An arginine in a loop near the N terminus of bacterial small ribosomal subunit protein uS9 lies where both chains of an antibody Fv meet this target. All structures and effects described here are computed, with each outcome taken from a prediction model's score for the interface, and none is confirmed by experiment.

Target: MYLNKDKKARRYFEGVGRRKTAIARVRLLTIKPFEGDEGKITVNDKFYKQYFPTGDMQQIAEAALRKLKSLNRFEVVARISGGGIHAQAEALRHGLARALVIFNLDFRKKLKKAGYLKRDPRAKERRKYGLKKARKSPQWAKR

Starting Fv: VH: QVQLVQSGAEVKKPGASVKVSCKAFGYTFTDYGIHWVRQAPGQGLEWVGWIRTDSGETNYAQKFQGRVTMTRDTSISTAYMELSRLRSDDTAVYYCARDDPKLNAFDIWGQGTMVTVSS VL: DIQMTQSPSSVSASVGDRVTIACRASESIFPWLNWYQQRPGKAPQLLIYAASTLQSGVPSRFSGSGSGTDFTLTINSLQPEDFATYYCQQMYLDDITFGGGTKLEIK

The predicted pose of the binder on its target:
Amino acid sequence: MYLNKDKKARRYFEGVGRRKTAIARVRLLTIKPFEGDEGKITVNDKFYKQYFPTGDMQQIAEAALRKLKSLNRFEVVARISGGGIHAQAEALRHGLARALVIFNLDFRKKLKKAGYLKRDPRAKERRKYGLKKARKSPQWAKR
Amino acid sequence: QVQLVQSGAEVKKPGASVKVSCKAFGYTFTDYGIHWVRQAPGQGLEWVGWIRTDSGETNYAQKFQGRVTMTRDTSISTAYMELSRLRSDDTAVYYCARDDPKLNAFDIWGQGTMVTVSS
Amino acid sequence: DIQMTQSPSSVSASVGDRVTIACRASESIFPWLNWYQQRPGKAPQLLIYAASTLQSGVPSRFSGSGSGTDFTLTINSLQPEDFATYYCQQMYLDDITFGGGTKLEIK
């Protein structure tokens, strides 16, 4: 049995990624640099290499961090739902890229050039036309 | 308006404990973290730890592990820091500060609480 | 822990001068450096976050620059109210650290 005795308050940067019907809520946490050639990435409470069964999907999950040569500077904790497993890996890549831009705006150019910030155009169009009008107290409604 | 109001100055003997309160006004308490920072007379700022006000989870600076406890009461929008086994070098002004996660910075500070530890 | 080294520890300057304060991190903190001003007998106040973004209400004579390990705070055309102590702070790692402070005194 594994005990989580050292659970501490952690600050994070959050990005939401989407691919088809997959939605990934990606939390990016800073850590002291570590050695090794695999990311500290947890997906739905599992190590990402256990969650994503193929090397191709594992490379997709790592892609944004490897592009920035920063695999060893971050911990990633993601909650993913919907879609097939491959779409979930792509949703994770999208959400992680968005979290990385929130973390450091200087990352945006490289991640955009790599194509990791692209989103579903159909979802964007639906939100633009949204049937709900502006709310008087959006902060209150959130609570 | 938006502010943090701390409890009054304390004078303690070595070996005692002190509990400082920090009451939030004018904002949703559980949307922001609360950090504690101390400053000994004539010295710089030293981070003590923080609490997530939504969950109550804490993280303490290693120097204070085992001597500090941070809590909060969401019903009265108040955070607390208790420091035990006080020593004379714990004499300092203790500040609470609001952590705005959008800024990743301490945007609102309490007025400070002087804690004096003397024989 | 990430060590934050400020220089100089104190500086003497006149109203109207331009002053630059340096802050160095022992390892990269990307842009996650904040600057605070503390007037005598007062709590610190946020000036700059994310290395270069001015907090609301902070005069434009303040500016911040840097990324990685080397950061600067610049005050253009000093005013009487600017004579205070300035602290840098890293908020990259959860174990938050401050620089030792730079006291800005009137010449």

Numbering is sequential along each chain. Antibody residues are marked heavy or light, and all others belong to the target. The arginine is Arg11, and the site also takes in Thr30 to Lys32, Arg73 and a patch around Phe103. Each step is compared with the template, the best design so far.

## Step 1: light L93T

Light L93T is predicted to impair binding severely. In CDR-L3, light Leu93 rests against Thr30, Ile31 and Lys32 while its backbone hydrogen-bonds to Arg11. The variant cannot be placed reliably, perhaps because the shorter, more polar threonine covers this surface poorly. The template is unchanged.

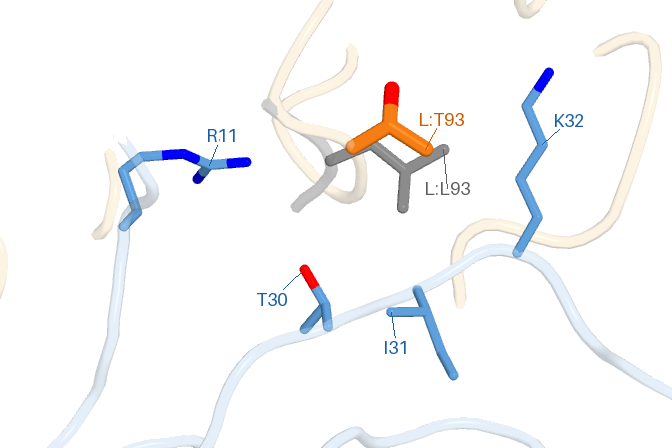
Light L93T is shown with the old side chain in gray, the new in orange, and target Arg11, Thr30, Ile31 and Lys32 in blue. In every panel, a dashed line is a polar contact in that particular model; a bond that most other predictions lack is treated as absent in the text.

## Step 2: light D94Y

By the score, light D94Y is far inferior. Light Asp94 in CDR-L3 forms salt bridges with Arg10 and Arg11 and hydrogen-bonds to the Arg11 backbone. Tyrosine removes the complementary charge and adds bulk, which probably explains why no dependable binding mode emerges. Aspartate stays.

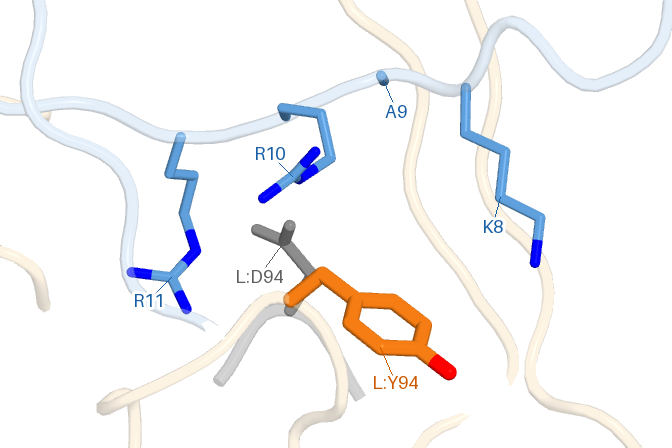
Light D94Y is laid onto the template's pose beside target Lys8, Ala9, Arg10 and Arg11.

## Step 3: light Y92L

The swap light Y92L is predicted to impair binding greatly and is dropped. Light Tyr92 in CDR-L3 lies against Thr30, Arg73 and Phe103, hydrogen-bonding to Arg73 and, through its backbone, to Thr30. With leucine the placement becomes uncertain, suggesting that this template depends on the aromatic side chain.

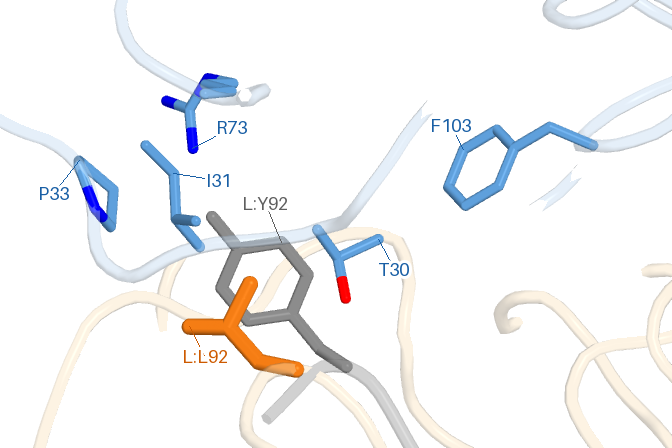
Light Y92L appears among target Thr30, Ile31, Pro33, Arg73 and Phe103.

## Step 4: light L93D

Light L93D is far inferior by the score, so leucine remains. An acid might seem suited to nearby Lys32, yet the complex is no longer modelled with confidence. Together with the threonine result, this suggests that the position needs nonpolar contact with Ile31 and the hydrocarbon stem of Lys32.

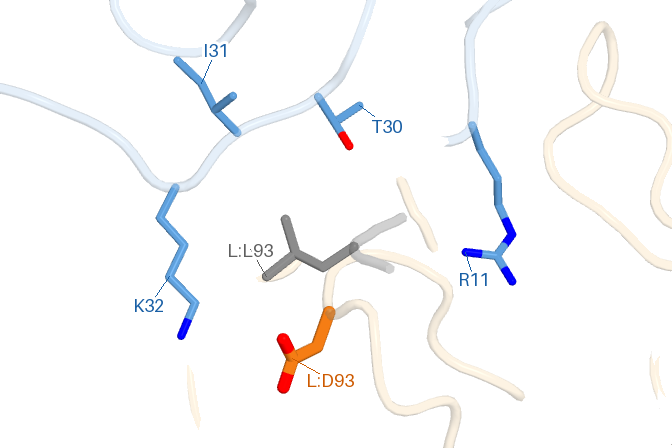
Light L93D is shown with target Arg11, Thr30, Ile31 and Lys32.

## Step 5: heavy W50F

Heavy W50F is predicted to impair binding and is set aside. In CDR-H2, heavy Trp50 spreads across Ala9, Arg10 and Arg11. Phenylalanine is also aromatic but may be too small to span this stretch of loop, although the variant's geometry is too uncertain to confirm that.

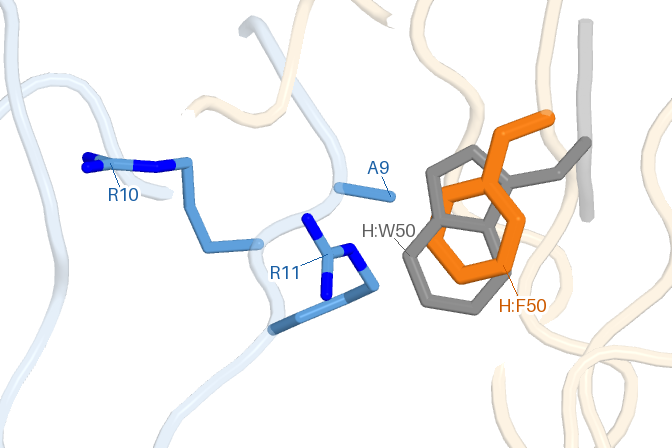
Heavy W50F sits beside target Ala9, Arg10 and Arg11.

## Step 6: light P31N

Light P31N is predicted to improve binding and enters the template. Light Pro31 in CDR-L1 leans on target Asn104, whereas the new asparagine only grazes that residue and Phe103. These contacts do not explain the gain, though removing proline's backbone constraint may let the loop settle more favorably.

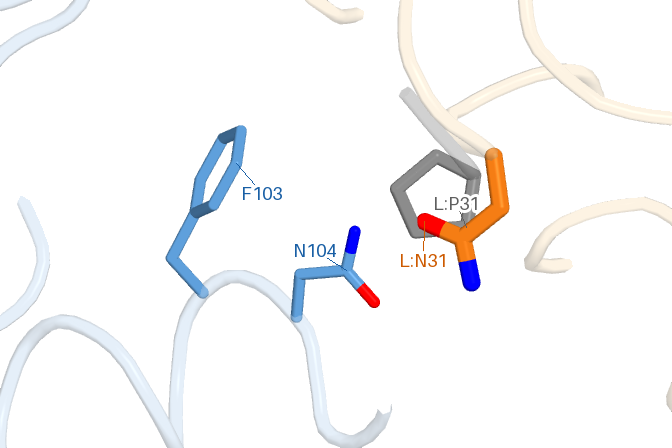
Light P31N is drawn with target Phe103 and Asn104.

## Step 7: heavy P101L/light Y92D

The pair heavy P101L/light Y92D is far inferior by the score and is discarded. Heavy Pro101 in CDR-H3 merely brushes Arg143, while light Tyr92 is closely engaged with Thr30, Arg73 and Phe103. The variant has no trustworthy placement. A charge beside Phe103 is a plausible cause, but neither swap is tested alone.

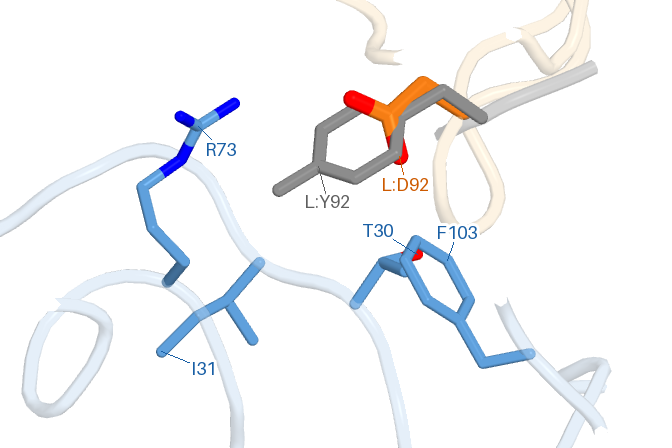
Light Y92D is overlaid on the template's pose with target Thr30, Ile31, Arg73 and Phe103.

## Step 8: heavy N104D/light I96Q

Together, heavy N104D/light I96Q are predicted to impair binding sharply, and neither is kept. Heavy Asn104 in CDR-H3 hydrogen-bonds to Arg11, which light Ile96 in CDR-L3 just reaches. Although an acid could pair with arginine, the modelled complex becomes unreliable. The swaps may disturb the polar network around Arg11, but their effects cannot be separated.

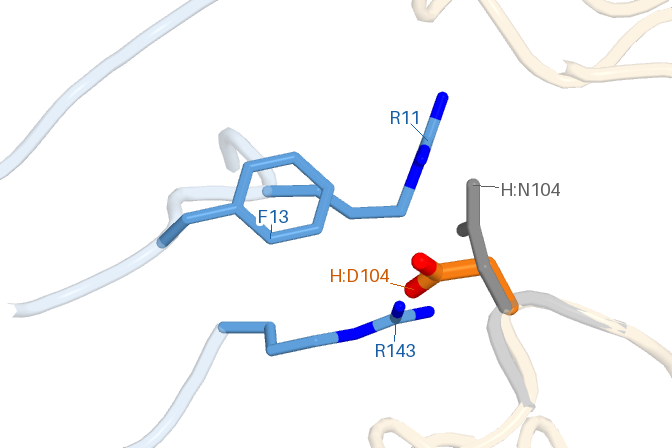
Heavy N104D is superimposed on the template's pose near target Arg11, Phe13 and Arg143.

## Step 9: heavy E57D

Heavy E57D leaves predicted binding about the same, and the template stands. Heavy Glu57 in CDR-H2 contacts Lys7 and Ala9 and forms a salt bridge with the lysine. The shorter aspartate retains only the Ala9 contact, so the bridge appears to contribute little.

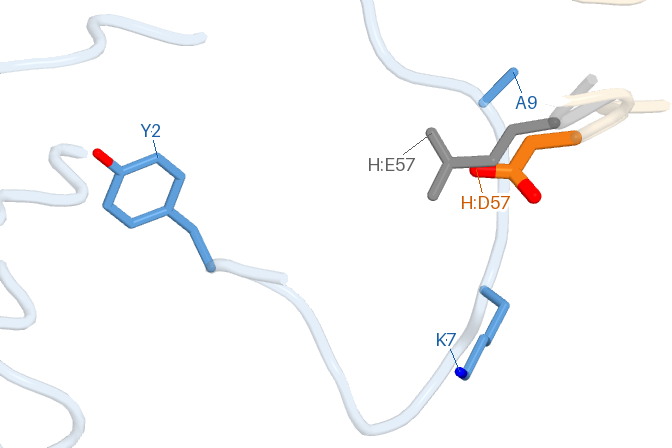
Heavy E57D is shown near target Tyr2, Lys7 and Ala9.

## Step 10: heavy E57D/light W32Q

The pair heavy E57D/light W32Q is far superior by the score, and both swaps join the template. Heavy Asp57 touches Lys7 and Ala9 without a salt bridge. In CDR-L1, light Gln32 gives up the tryptophan's contact with Phe13 but still meets Phe103 and hydrogen-bonds to its backbone.

Nearby, light Asn31 now lies against target Asn104 and hydrogen-bonds to it, light Tyr92 gains a hydrogen bond to the backbone of target Ile31, and light Leu93 loses contact with Thr30. Since heavy E57D alone is neutral, the gain probably comes from light W32Q, alone or in combination. The slimmer glutamine may preserve a hydrogen-bond donor while letting its neighbors seat better.

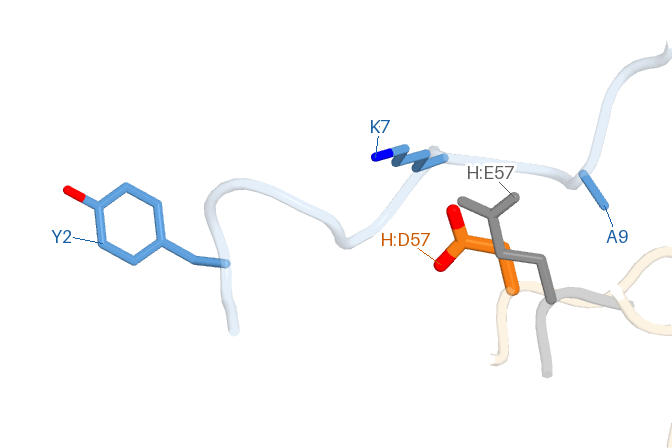
Heavy E57D appears with target Tyr2, Lys7 and Ala9.

## Step 11: light Y92F

Light Y92F is about level with the template by the score and is not adopted. Removing the hydroxyl eliminates hydrogen bonds to Arg73 and the Ile31 backbone, and heavy Arg52 also loses its bond to the Arg10 backbone. The ring still meets Thr30, Arg73 and Phe103, and the backbone bond to Thr30 survives. The hydroxyl therefore seems dispensable here.

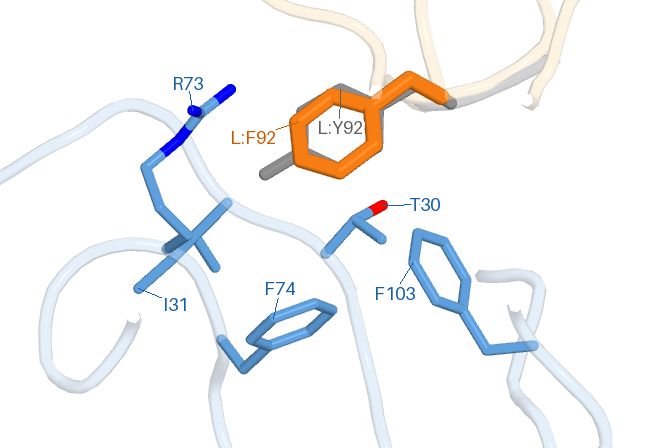
Light Y92F is drawn among target Thr30, Ile31, Arg73, Phe74 and Phe103.

## Step 12: light I96W

With light I96W, predicted binding is essentially unchanged, so isoleucine stays. Tryptophan turns a marginal contact with Arg11 into a full one, and heavy Asp99 gains a salt bridge to that arginine. However, heavy Trp50 and light Met91 lose their contacts with it, including the methionine's backbone hydrogen bond. The gains and losses plausibly cancel.

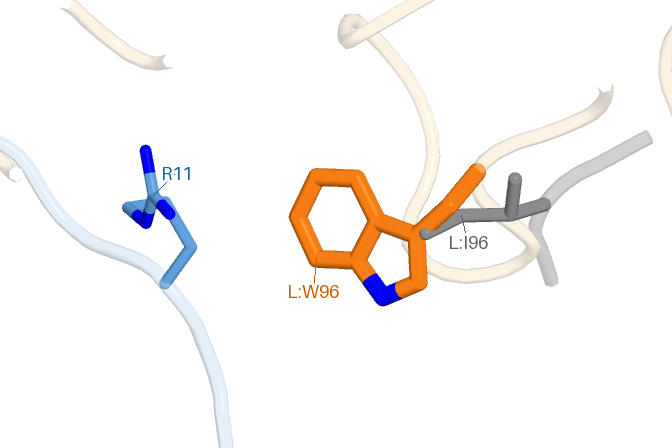
Light I96W is shown next to target Arg11.

## Step 13: light F30W/Y92W

Light F30W/Y92W is predicted to impair binding and is not retained. In CDR-L1, light Trp30 keeps the phenylalanine's contacts with Arg73, Phe103 and Phe107 but loses Phe74. Light Trp92 picks up Phe74 while giving up Arg73 and the hydrogen bond to Ile31.

Elsewhere, heavy Arg52 gains Tyr12, but the backbone bond from light Ser28 to Arg73 and the salt bridge from light Asp94 to Arg11 disappear. The larger rings may crowd their shared patch, though neither can be blamed individually.

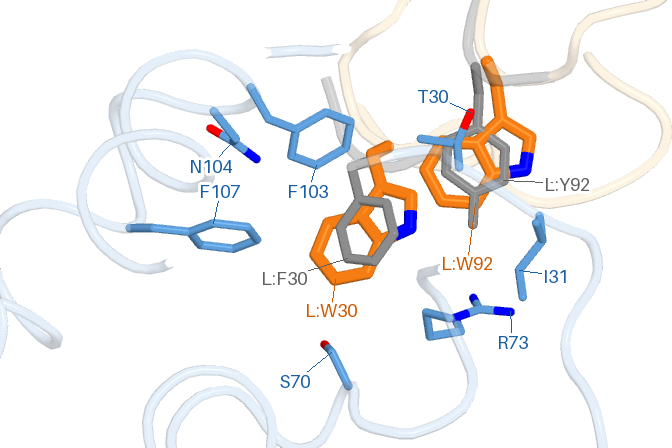
Light F30W/Y92W appears with target residues including Thr30, Arg73, Phe103 and Phe107.

## Step 14: heavy N59V

By the score, heavy N59V is inferior, and asparagine remains. Heavy Asn59 in CDR-H2 lies along Lys8 and Ala9. Valine reaches only Ala9, and heavy Arg52 loses its hydrogen bond to the Arg10 backbone. That bond also vanishes without penalty in step 11, so a poorer fit of branched, nonpolar valine against the loop is the likelier cause.

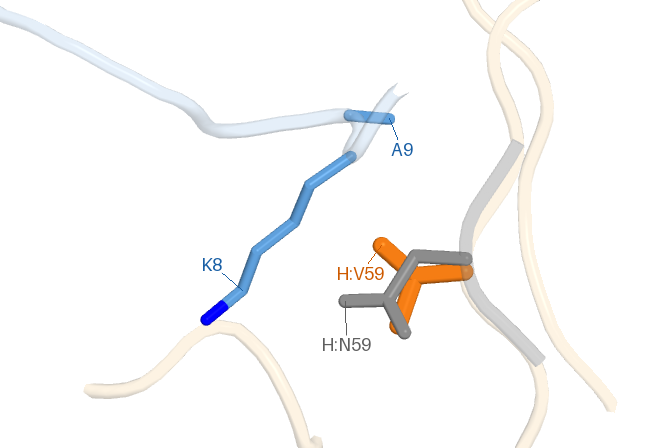
Heavy N59V sits beside target Lys8 and Ala9.

## Step 15: light T53R/Y92L

Light T53R/Y92L makes little difference to predicted binding, and the template holds. Light Thr53 in CDR-L2 has no consistent target contact, and arginine there only skims Leu105. Light Leu92 keeps Phe103 and Thr30, including the backbone bond, but loses Arg73 and the bond to Ile31. Light Leu93 regains Thr30.

The same leucine is very costly in step 3. The swaps adopted since may make the ring less necessary, or light Arg53 may compensate.

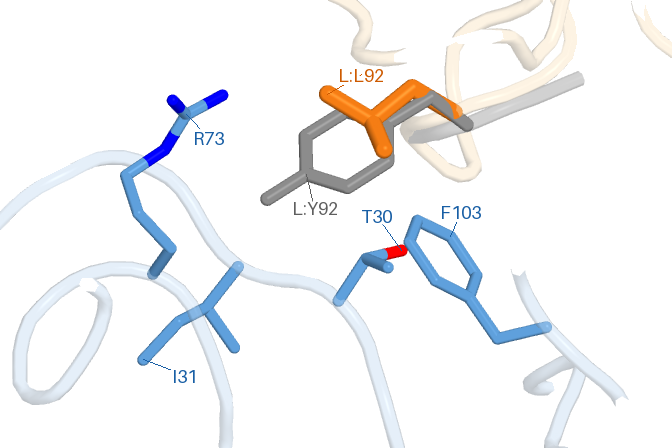
Light Y92L is shown with target Thr30, Ile31, Arg73 and Phe103.

## The resulting design and the target's preferences

The best design is the template from step 10, carrying heavy E57D and light P31N/W32Q. It is far superior to the start by the score, and its interface is predicted with confidence.

Final Fv: VH: QVQLVQSGAEVKKPGASVKVSCKAFGYTFTDYGIHWVRQAPGQGLEWVGWIRTDSGDTNYAQKFQGRVTMTRDTSISTAYMELSRLRSDDTAVYYCARDDPKLNAFDIWGQGTMVTVSS VL: DIQMTQSPSSVSASVGDRVTIACRASESIFNQLNWYQQRPGKAPQLLIYAASTLQSGVPSRFSGSGSGTDFTLTINSLQPEDFATYYCQQMYLDDITFGGGTKLEIK

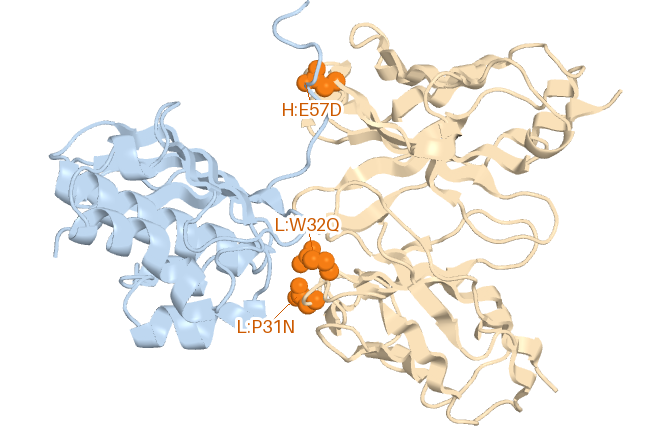
The whole final complex shows the target in pale blue and the Fv in pale orange, with heavy E57D and light P31N/W32Q as orange spheres.

Along the target loop from Lys8 to Arg11, the predictions favor an acid at light 94, a broad tryptophan at heavy 50 and asparagine over valine at heavy 59, with heavy Asn104 hydrogen-bonding to Arg11. Beside target Ile31 and Lys32, they favor nonpolar leucine at light 93. Around Arg73 and Phe103, the preferred arrangement is phenylalanine at light 30, amide side chains at light 31 and 32, and tyrosine or phenylalanine at light 92, where tolerance of leucine depends on context.

Heavy 57 accepts either acid, and light 96 accepts isoleucine or tryptophan. The predictions disfavor small polar or acidic residues at light 93, a bulky neutral residue at light 94, and paired tryptophans at light 30 and 92. Adding acids is no sure route to this basic surface either, since every variant with a new aspartate at light 92, light 93 or heavy 104, alone or with another swap, is predicted to bind far less well.